# Shaping a minibinder for a MarR family regulator

The target is a DNA-binding transcriptional regulator of the MarR family from Actinomycetes, or possibly one domain of it.

Target sequence: MGESECDHGRDDVTEAFDEVIRLMIRHLNDHGGLTFPAITCLGRLYRDGPARLTALAAAVGASQPSTSQLVQRLERQGLVARVRDPQDGRASLIVLSDAGRTLVANRLRERHDRLTELLATLSPEDDASLRLAMQVIRPIVRRLTETARRSEAQAGS

The site runs from a target helix bearing D18, I21, R22, I25 and R26, through a loop from N29 to T35, into a helix bearing F36, P37 and I39. Target R73 lies nearby.

Our starting binder, 73 residues long: SSPLRELLDRSFDVIDDAKESGLFTKSEVRAMIEEVFAEVMAEGPLTDDELDYARHNIKMYFDVVFAGVPDDD

Computed backbone of the complex, before any changes:
Amino acid sequence: MGESECDHGRDDVTEAFDEVIRLMIRHLNDHGGLTFPAITCLGRLYRDGPARLTALAAAVGASQPSTSQLVQRLERQGLVARVRDPQDGRASLIVLSDAGRTLVANRLRERHDRLTELLATLSPEDDASLRLAMQVIRPIVRRLTETARRSEAQAGS
Amino acid sequence: SSPLRELLDRSFDVIDDAKESGLFTKSEVRAMIEEVFAEVMAEGPLTDDELDYARHNIKMYFDVVFAGVPDDD
């Protein structure tokens, strides 16, 4: 296989993902008045539940001291709390507060609504094509996500 | 629209237009974005949190749009 054939095929897939990412960043994301590390931290807690500081540091891509300072700020804002891990009394778990959960849920709802408005502009043909494509892509993306999580866990061990 | 929304939209437009034209290096585009920041900040206050949000999102957008373009250093 020639280098140009491999590059073209890989480029097409990568370009498609990049176009989706650009749509998300430019038109679907909401600033929310929060820093990017804060959004990432709260999103991880919302999606995956209570977490150790090490897991949040990995999700944010920051040092443990920097992540600890972020968590302290979020705690002062009433968006998270620290609790003792019932299985390991030496460890603390970070959890979303009710206010933190509501904040993330509202941001997800707003993003979903903006996407729905965009999707409603599609022709019936494009809507059908996108729906079929998403049926194909979803299990593949789930597998890619699982692979990425395993790689992060091995690097973080 | 808000100063944060203006900063984001103008910066994204600079990135899109520069990429489409093919006339600018990455360093030149980054300089144009900093000019947008200076102009928007002169017109209205932005909090440190808003600036942090804007810088991260604009950087992510830039990195996506210019992913296939070599660094000019």

The binder meets this site with helices 1 and 3. All structures here are computed, and every effect on binding comes from a model's scoring of the interface, with nothing measured. Each round changes the parent, the best binder so far.

## The target loop and its flanks

Round 1. What happens with R5->L in binder helix 1 and D52->P in helix 3?

Prediction: Affinity falls, and the parent stays. Binder R5 has no steady partner, but D52 rests on target T35 and hydrogen bonds to the backbone of F36. The variant cannot be placed reliably. Proline cannot make that bond and tends to break helices, making it the likelier cause, though neither change is isolated.

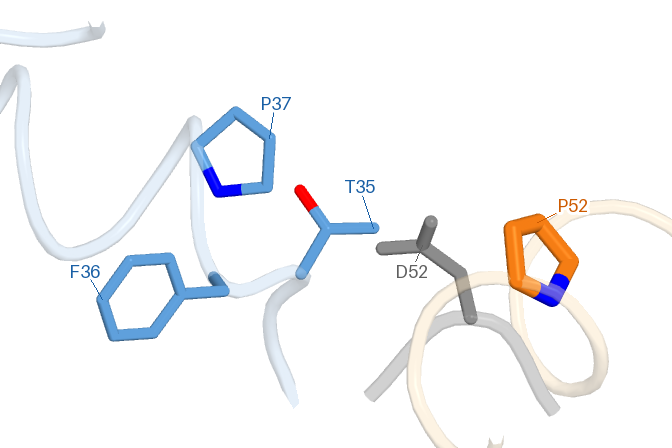
D52->P beside target T35, F36 and P37, with the old side chain gray, the new one orange and target residues blue. Dashes in these pictures mark polar contacts in a single prediction; some don't hold up in repeat predictions, and the text doesn't count them.

Round 2. How does L4->K fare in helix 1?

Prediction: It scores below the parent and is dropped. Binder L4 lies against target H31, while the lysine variant has no clear docking position. In this parent, a flexible, charged side chain apparently fails to replace that packing.

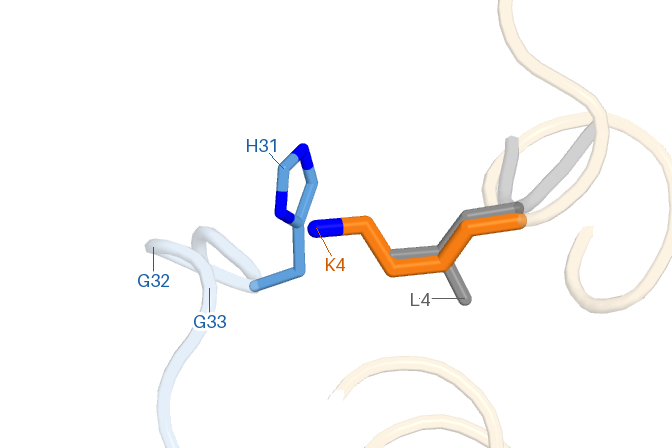
L4->K, overlaid on the parent's pose, near target H31, G32 and G33.

Round 3. What about N57->L in helix 3?

Prediction: Affinity rises, and L57 is carried forward. Binder N57 only grazes target I25, N29 and F36, whereas leucine settles against I25 and N29. A nonpolar side chain probably suits the surface around I25 better than an amide, which is costly to take out of water. Binder R5 also gains a hydrogen bond to target N29, and binder Y53 now meets target F36.

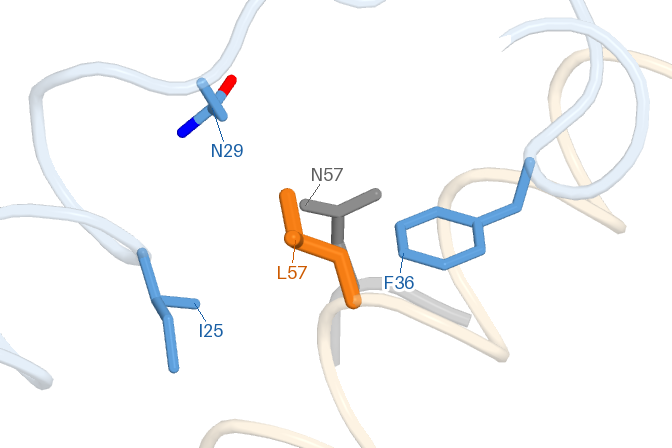
N57->L among target I25, N29 and F36.

## The surface from target I25 to F36

Round 4. Suppose we make F12->Q and D16->E, both in helix 1?

Prediction: Affinity falls sharply, so neither is kept. Binder F12 covers target I25 and R26, and binder D16 forms a salt bridge with that arginine. No dependable complex emerges for the variant. Glutamate keeps the charge while glutamine gives up the ring, so suspicion rests on position 12, although the longer acid may contribute.

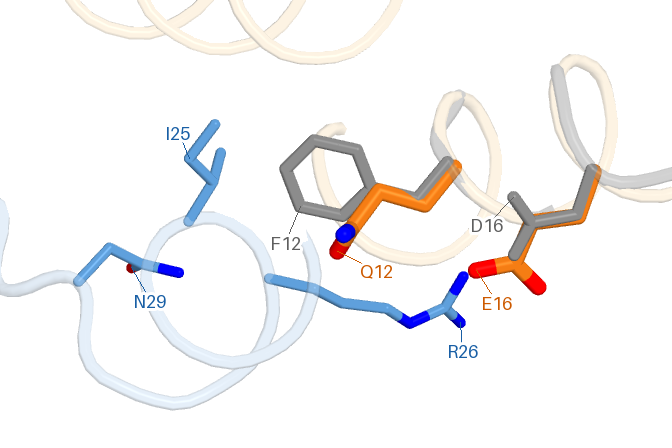
F12->Q and D16->E, overlaid on the parent's pose, near target I25, R26 and N29.

Round 5. In helix 3, what do D49->H and M60->V do?

Prediction: The pair scores far below the parent. There, binder D49 touches target T35, and binder M60 spans target I25 and F36. The variant's placement is uncertain. Valine may be too short to bridge those nonpolar residues, and histidine removes an acid near target R73; either could matter.

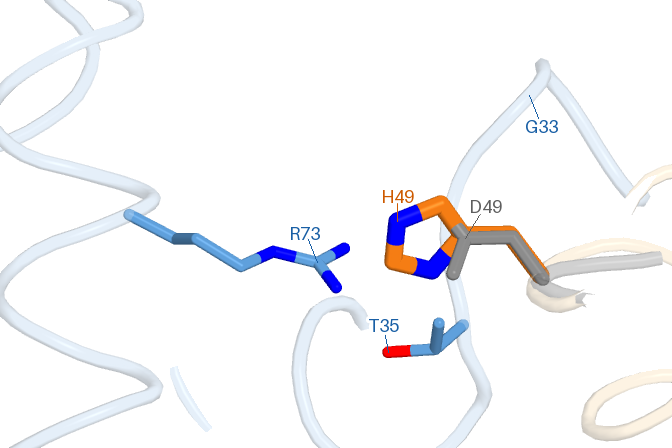
D49->H, overlaid on the parent's pose, near target G33, T35 and R73.

Round 6. What follows from adding one hydroxyl, with F12->Y?

Prediction: Affinity falls steeply. Tyrosine still covers target I25 and R26, but the binder loses contacts elsewhere: L4 with target H31, R5 with target N29, and D52 with the backbone of target F36. Accommodating the hydroxyl may shift the whole binder.

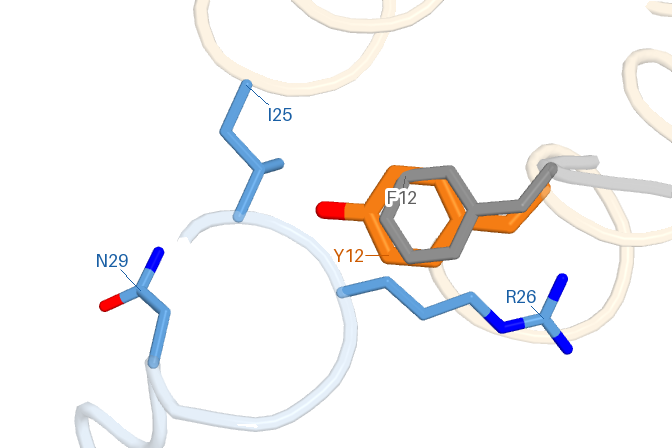
F12->Y beside target I25, R26 and N29.

Round 7. And a larger ring, F12->W?

Prediction: This scores far below the parent too. Tryptophan keeps target I25 and R26 and reaches H31. Binder R5 and L8 also gain packing against target H31, and binder Y61 against target R26. Yet the contacts lost with tyrosine vanish again, suggesting that extra packing does not repay a disturbed fit.

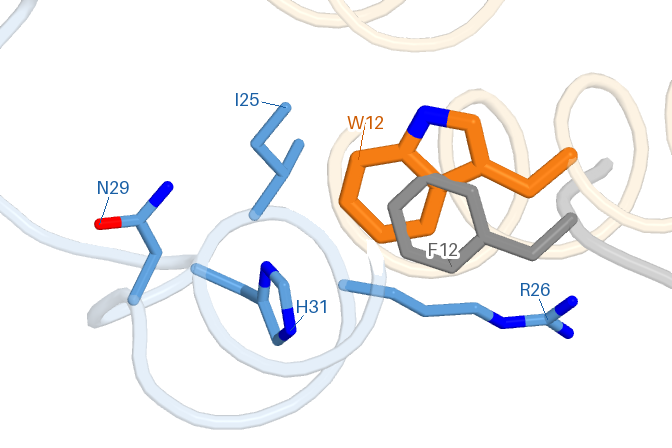
F12->W beside target I25, R26, N29 and H31.

Round 8. What if the side chain goes altogether, with F12->G?

Prediction: Affinity falls a long way, and F12 stays. The variant finds no convincing seat on the target. Glycine offers nothing to cover target I25 and R26, and its flexibility may also loosen helix 1.

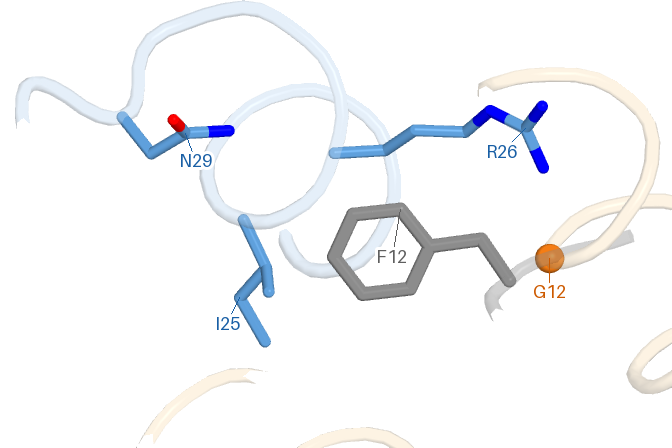
F12->G, overlaid on the parent's pose, near target I25, R26 and N29.

## Binder helices 1 and 3

Round 9. What comes of L4->K in helix 1 together with E50->Q in helix 3?

Prediction: The pair scores above the parent, and both changes are carried forward. Binder K4 trades leucine's packing against target H31 for hydrogen bonds to the backbone of D30 and G32; a lysine amine suits a loop's exposed carbonyls. Target H31 gains a hydrogen bond from binder R5 and loses its packing with binder Y53. Position 50 has no steady partner before or after.

Recall that L4->K alone scores below its parent in round 2. The difference could come from L57, from Q50 or from both.

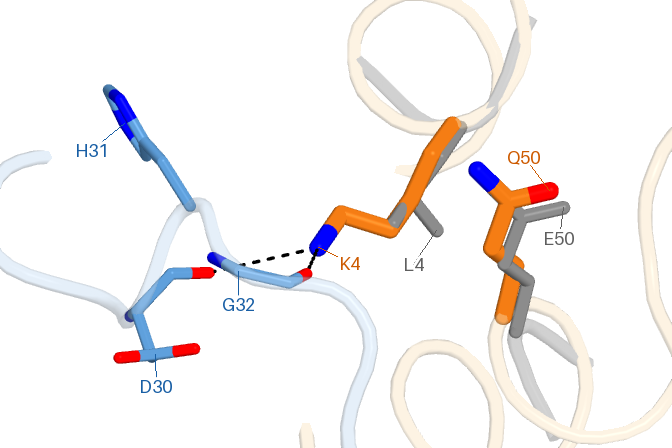
L4->K and E50->Q, with target D30, H31 and G32.

Round 10. How about D49->L and Y61->K, along helix 3?

Prediction: Affinity falls heavily, and the parent stands. In it, binder D49 touches target T35 and forms a salt bridge with R73, while binder Y61 lies across target R22 and I25. The variant has no trustworthy pose. Leucine cannot form the bridge, and lysine would put a positive charge beside R22, so both are plausible causes.

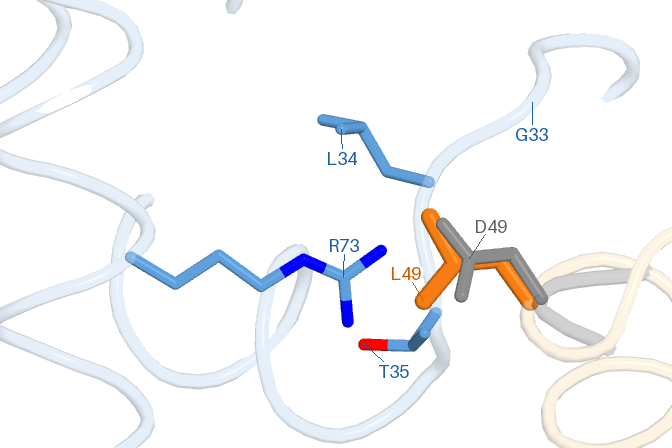
D49->L, overlaid on the parent's pose, near target G33, L34, T35 and R73.

Round 11. What do you expect from E6->V in helix 1?

Prediction: It scores far below the parent. Neither residue makes steady contact with the target, so the effect seems indirect. Binder K4 and R5 lose their hydrogen bonds to the target loop, and binder K19 comes close to the like-charged target R22. New packing by binder Y53 and V64 does not make up the difference. Valine, a poorer helix former, may unsettle the start of helix 1.

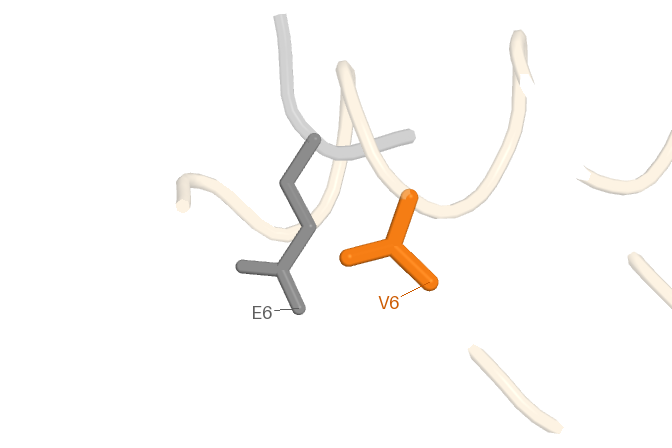
E6->V, with no target residue near enough to draw.

Round 12. How does F12->W behave now that the parent has K4 and Q50?

Prediction: Affinity again falls sharply. Binder F12 sits on target I25 and R26, but with tryptophan the complex is now poorly defined. The double ring may be too bulky here.

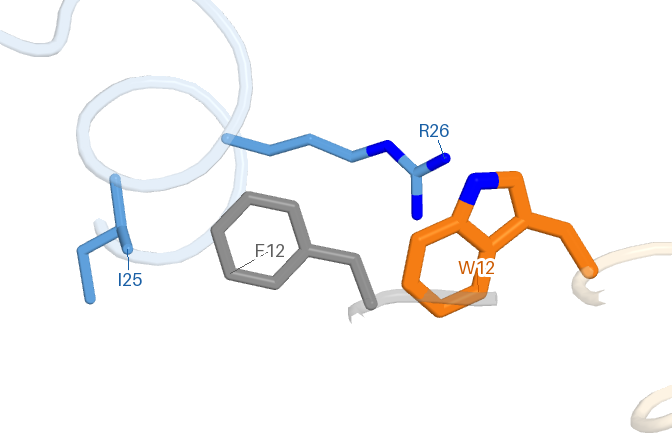
F12->W, overlaid on the parent's pose, near target I25 and R26.

Round 13. What about a tyrosine on each helix, R5->Y and D49->Y?

Prediction: Together they score far below the parent. They replace binder R5, which hydrogen bonds to target H31, and binder D49, which meets target T35 and R73. No reliable arrangement results. Losing either polar link, or adding bulk, might be responsible.

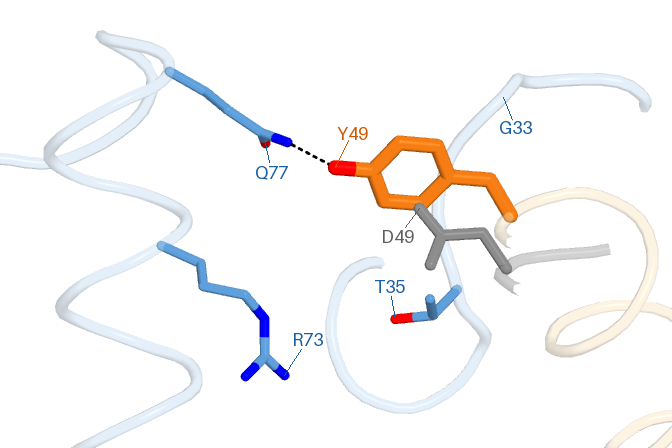
D49->Y near target G33, T35, R73 and Q77.

Round 14. What does the reversal L57->N do?

Prediction: Affinity falls greatly, and L57 stays. Without leucine against target I25 and N29, the binder has no well-defined position. This agrees with round 3: the spot seems to favor nonpolar packing.

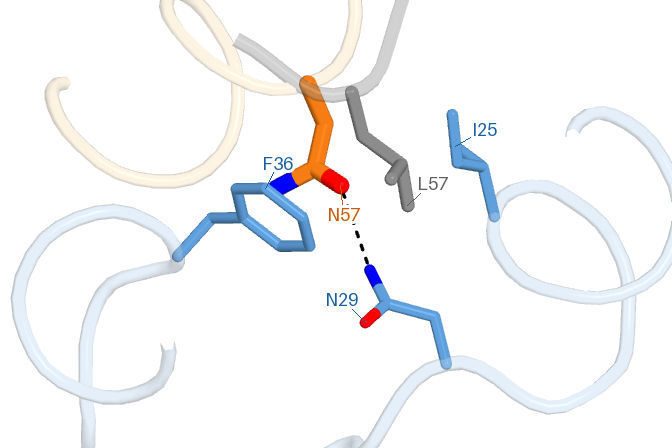
L57->N among target I25, N29 and F36.

Round 15. And K4->S combined with L57->Y?

Prediction: This variant scores below the parent. Serine only brushes target H31, where lysine bonds to the backbone of D30 and G32. Binder Y57 keeps target N29 but exchanges I25 for F36, and binder D52 loses its hydrogen bond to the F36 backbone. Serine may be too short or tyrosine too large; the pair cannot tell us which.

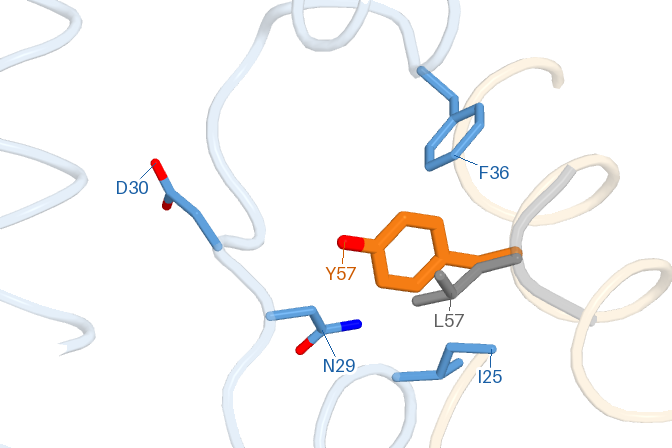
L57->Y among target I25, N29, D30 and F36.

## Around the two ends of the target loop

Round 16. What does a longer acid in helix 3, D52->E, bring?

Prediction: Affinity rises, and E52 joins the parent. Both acids rest on target T35 and hydrogen bond to the backbone of F36, so the contacts do not explain the gain. Perhaps the extra carbon lets the same bond form with less strain.

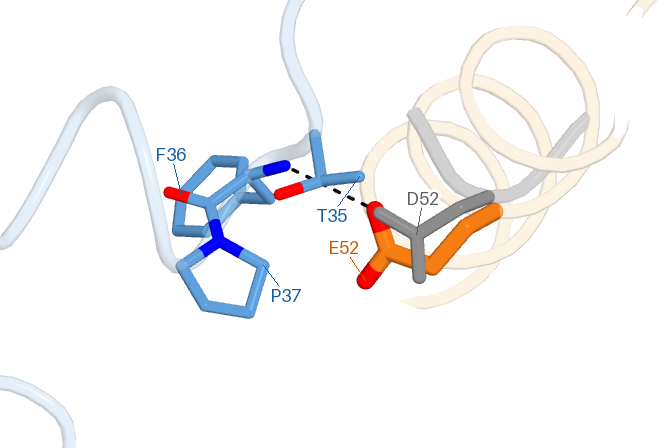
D52->E beside target T35, F36 and P37.

Round 17. With E52 in place, how does F12->W fare?

Prediction: It scores far below the parent. Phenylalanine's packing against target I25 and R26 gives way to an uncertain pose. The same outcome in three parents suggests a preference belonging to position 12 itself.

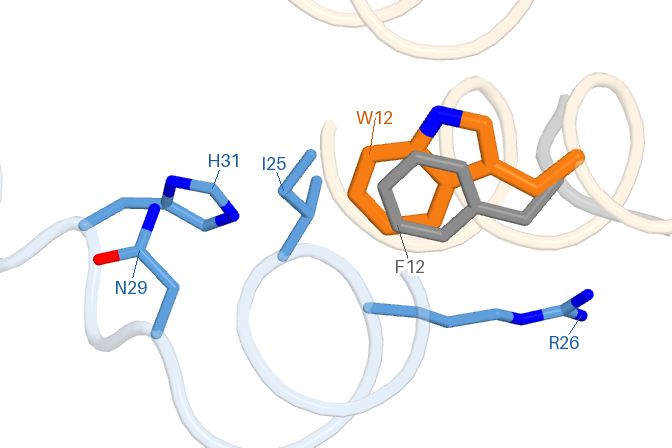
F12->W near target I25, R26, N29 and H31.

Round 18. What happens with K4->T alone?

Prediction: Affinity falls steeply, and K4 stays. Threonine leans on target H31, as binder Y53 now does, but the hydrogen bonds to the backbone of target D30 and G32 are gone. This single change suggests that lysine's reach and amine matter in this parent.

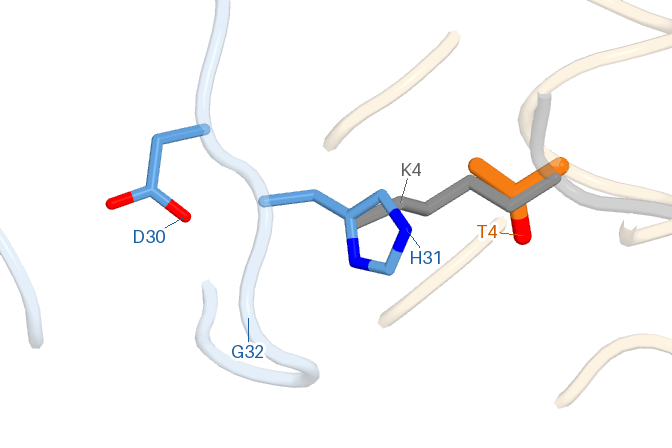
K4->T beside target D30, H31 and G32.

Round 19. What if we restore two starting residues, with K4->L and E52->D?

Prediction: The variant scores below the parent, which is retained. Binder L4 returns to target H31 in place of lysine's backbone bonds. Binder D52 keeps glutamate's contacts, but binder D49 loses its salt bridge with target R73. Either reversal could contribute.

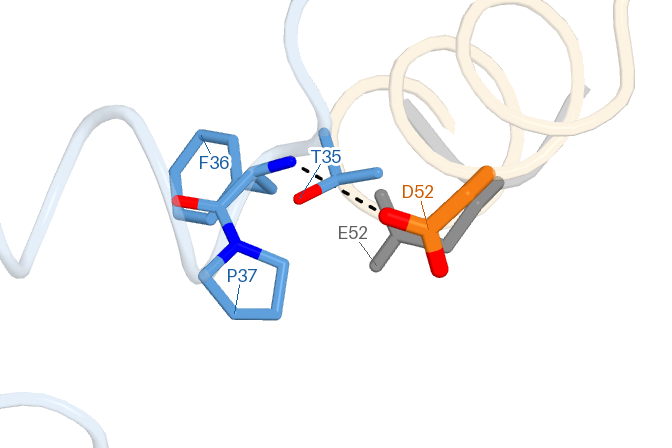
E52->D beside target T35, F36 and P37.

## The whole interface

The best design is the parent from round 16. It carries L4->K, E50->Q, D52->E and N57->L, scores far above the start, and has a confidently predicted interface.

Final sequence: SSPKRELLDRSFDVIDDAKESGLFTKSEVRAMIEEVFAEVMAEGPLTDDQLEYARHLIKMYFDVVFAGVPDDD

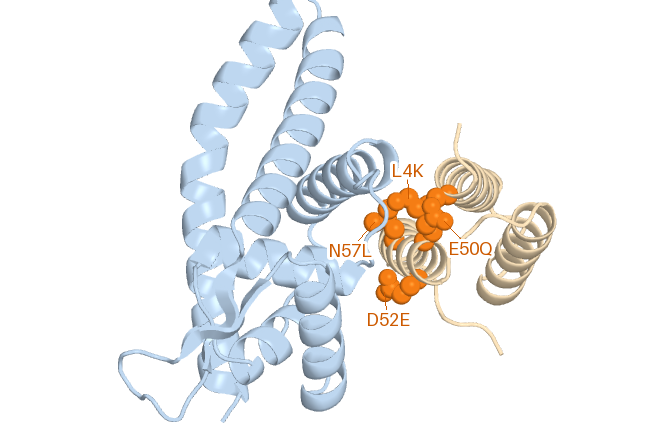
The final complex, with the target pale blue, the binder pale orange and side chains that differ from the start as orange spheres.

So what does this target want? The predictions favor a closely fitted nonpolar core around target I25 and F36, built from binder F12, L57, M60 and Y61 and flanked by Y53 and H56. Position 12 prefers phenylalanine to every replacement tried, and position 57 prefers leucine to asparagine. Binder V64 and V65 extend the packing to target R22, though neither is tested.

Around that core, they favor polar side chains with suitable reach. Glutamate at binder position 52 meets the backbone of target F36. Lysine at position 4 meets the backbone of target D30 and G32, at least alongside binder L57 and Q50. Binder D13 and D16 pair with target R26, and binder D49 with target R73, although no round isolates these salt bridges.

The predictions argue against enlarging or removing the ring at position 12, shortening K4 to threonine, or placing valine at position 6, even though that position has no steady contact with the target. Proline at 52, valine at 60, lysine at 61 and loss of the acid at 49 also look unfavorable, but that evidence comes only from paired changes.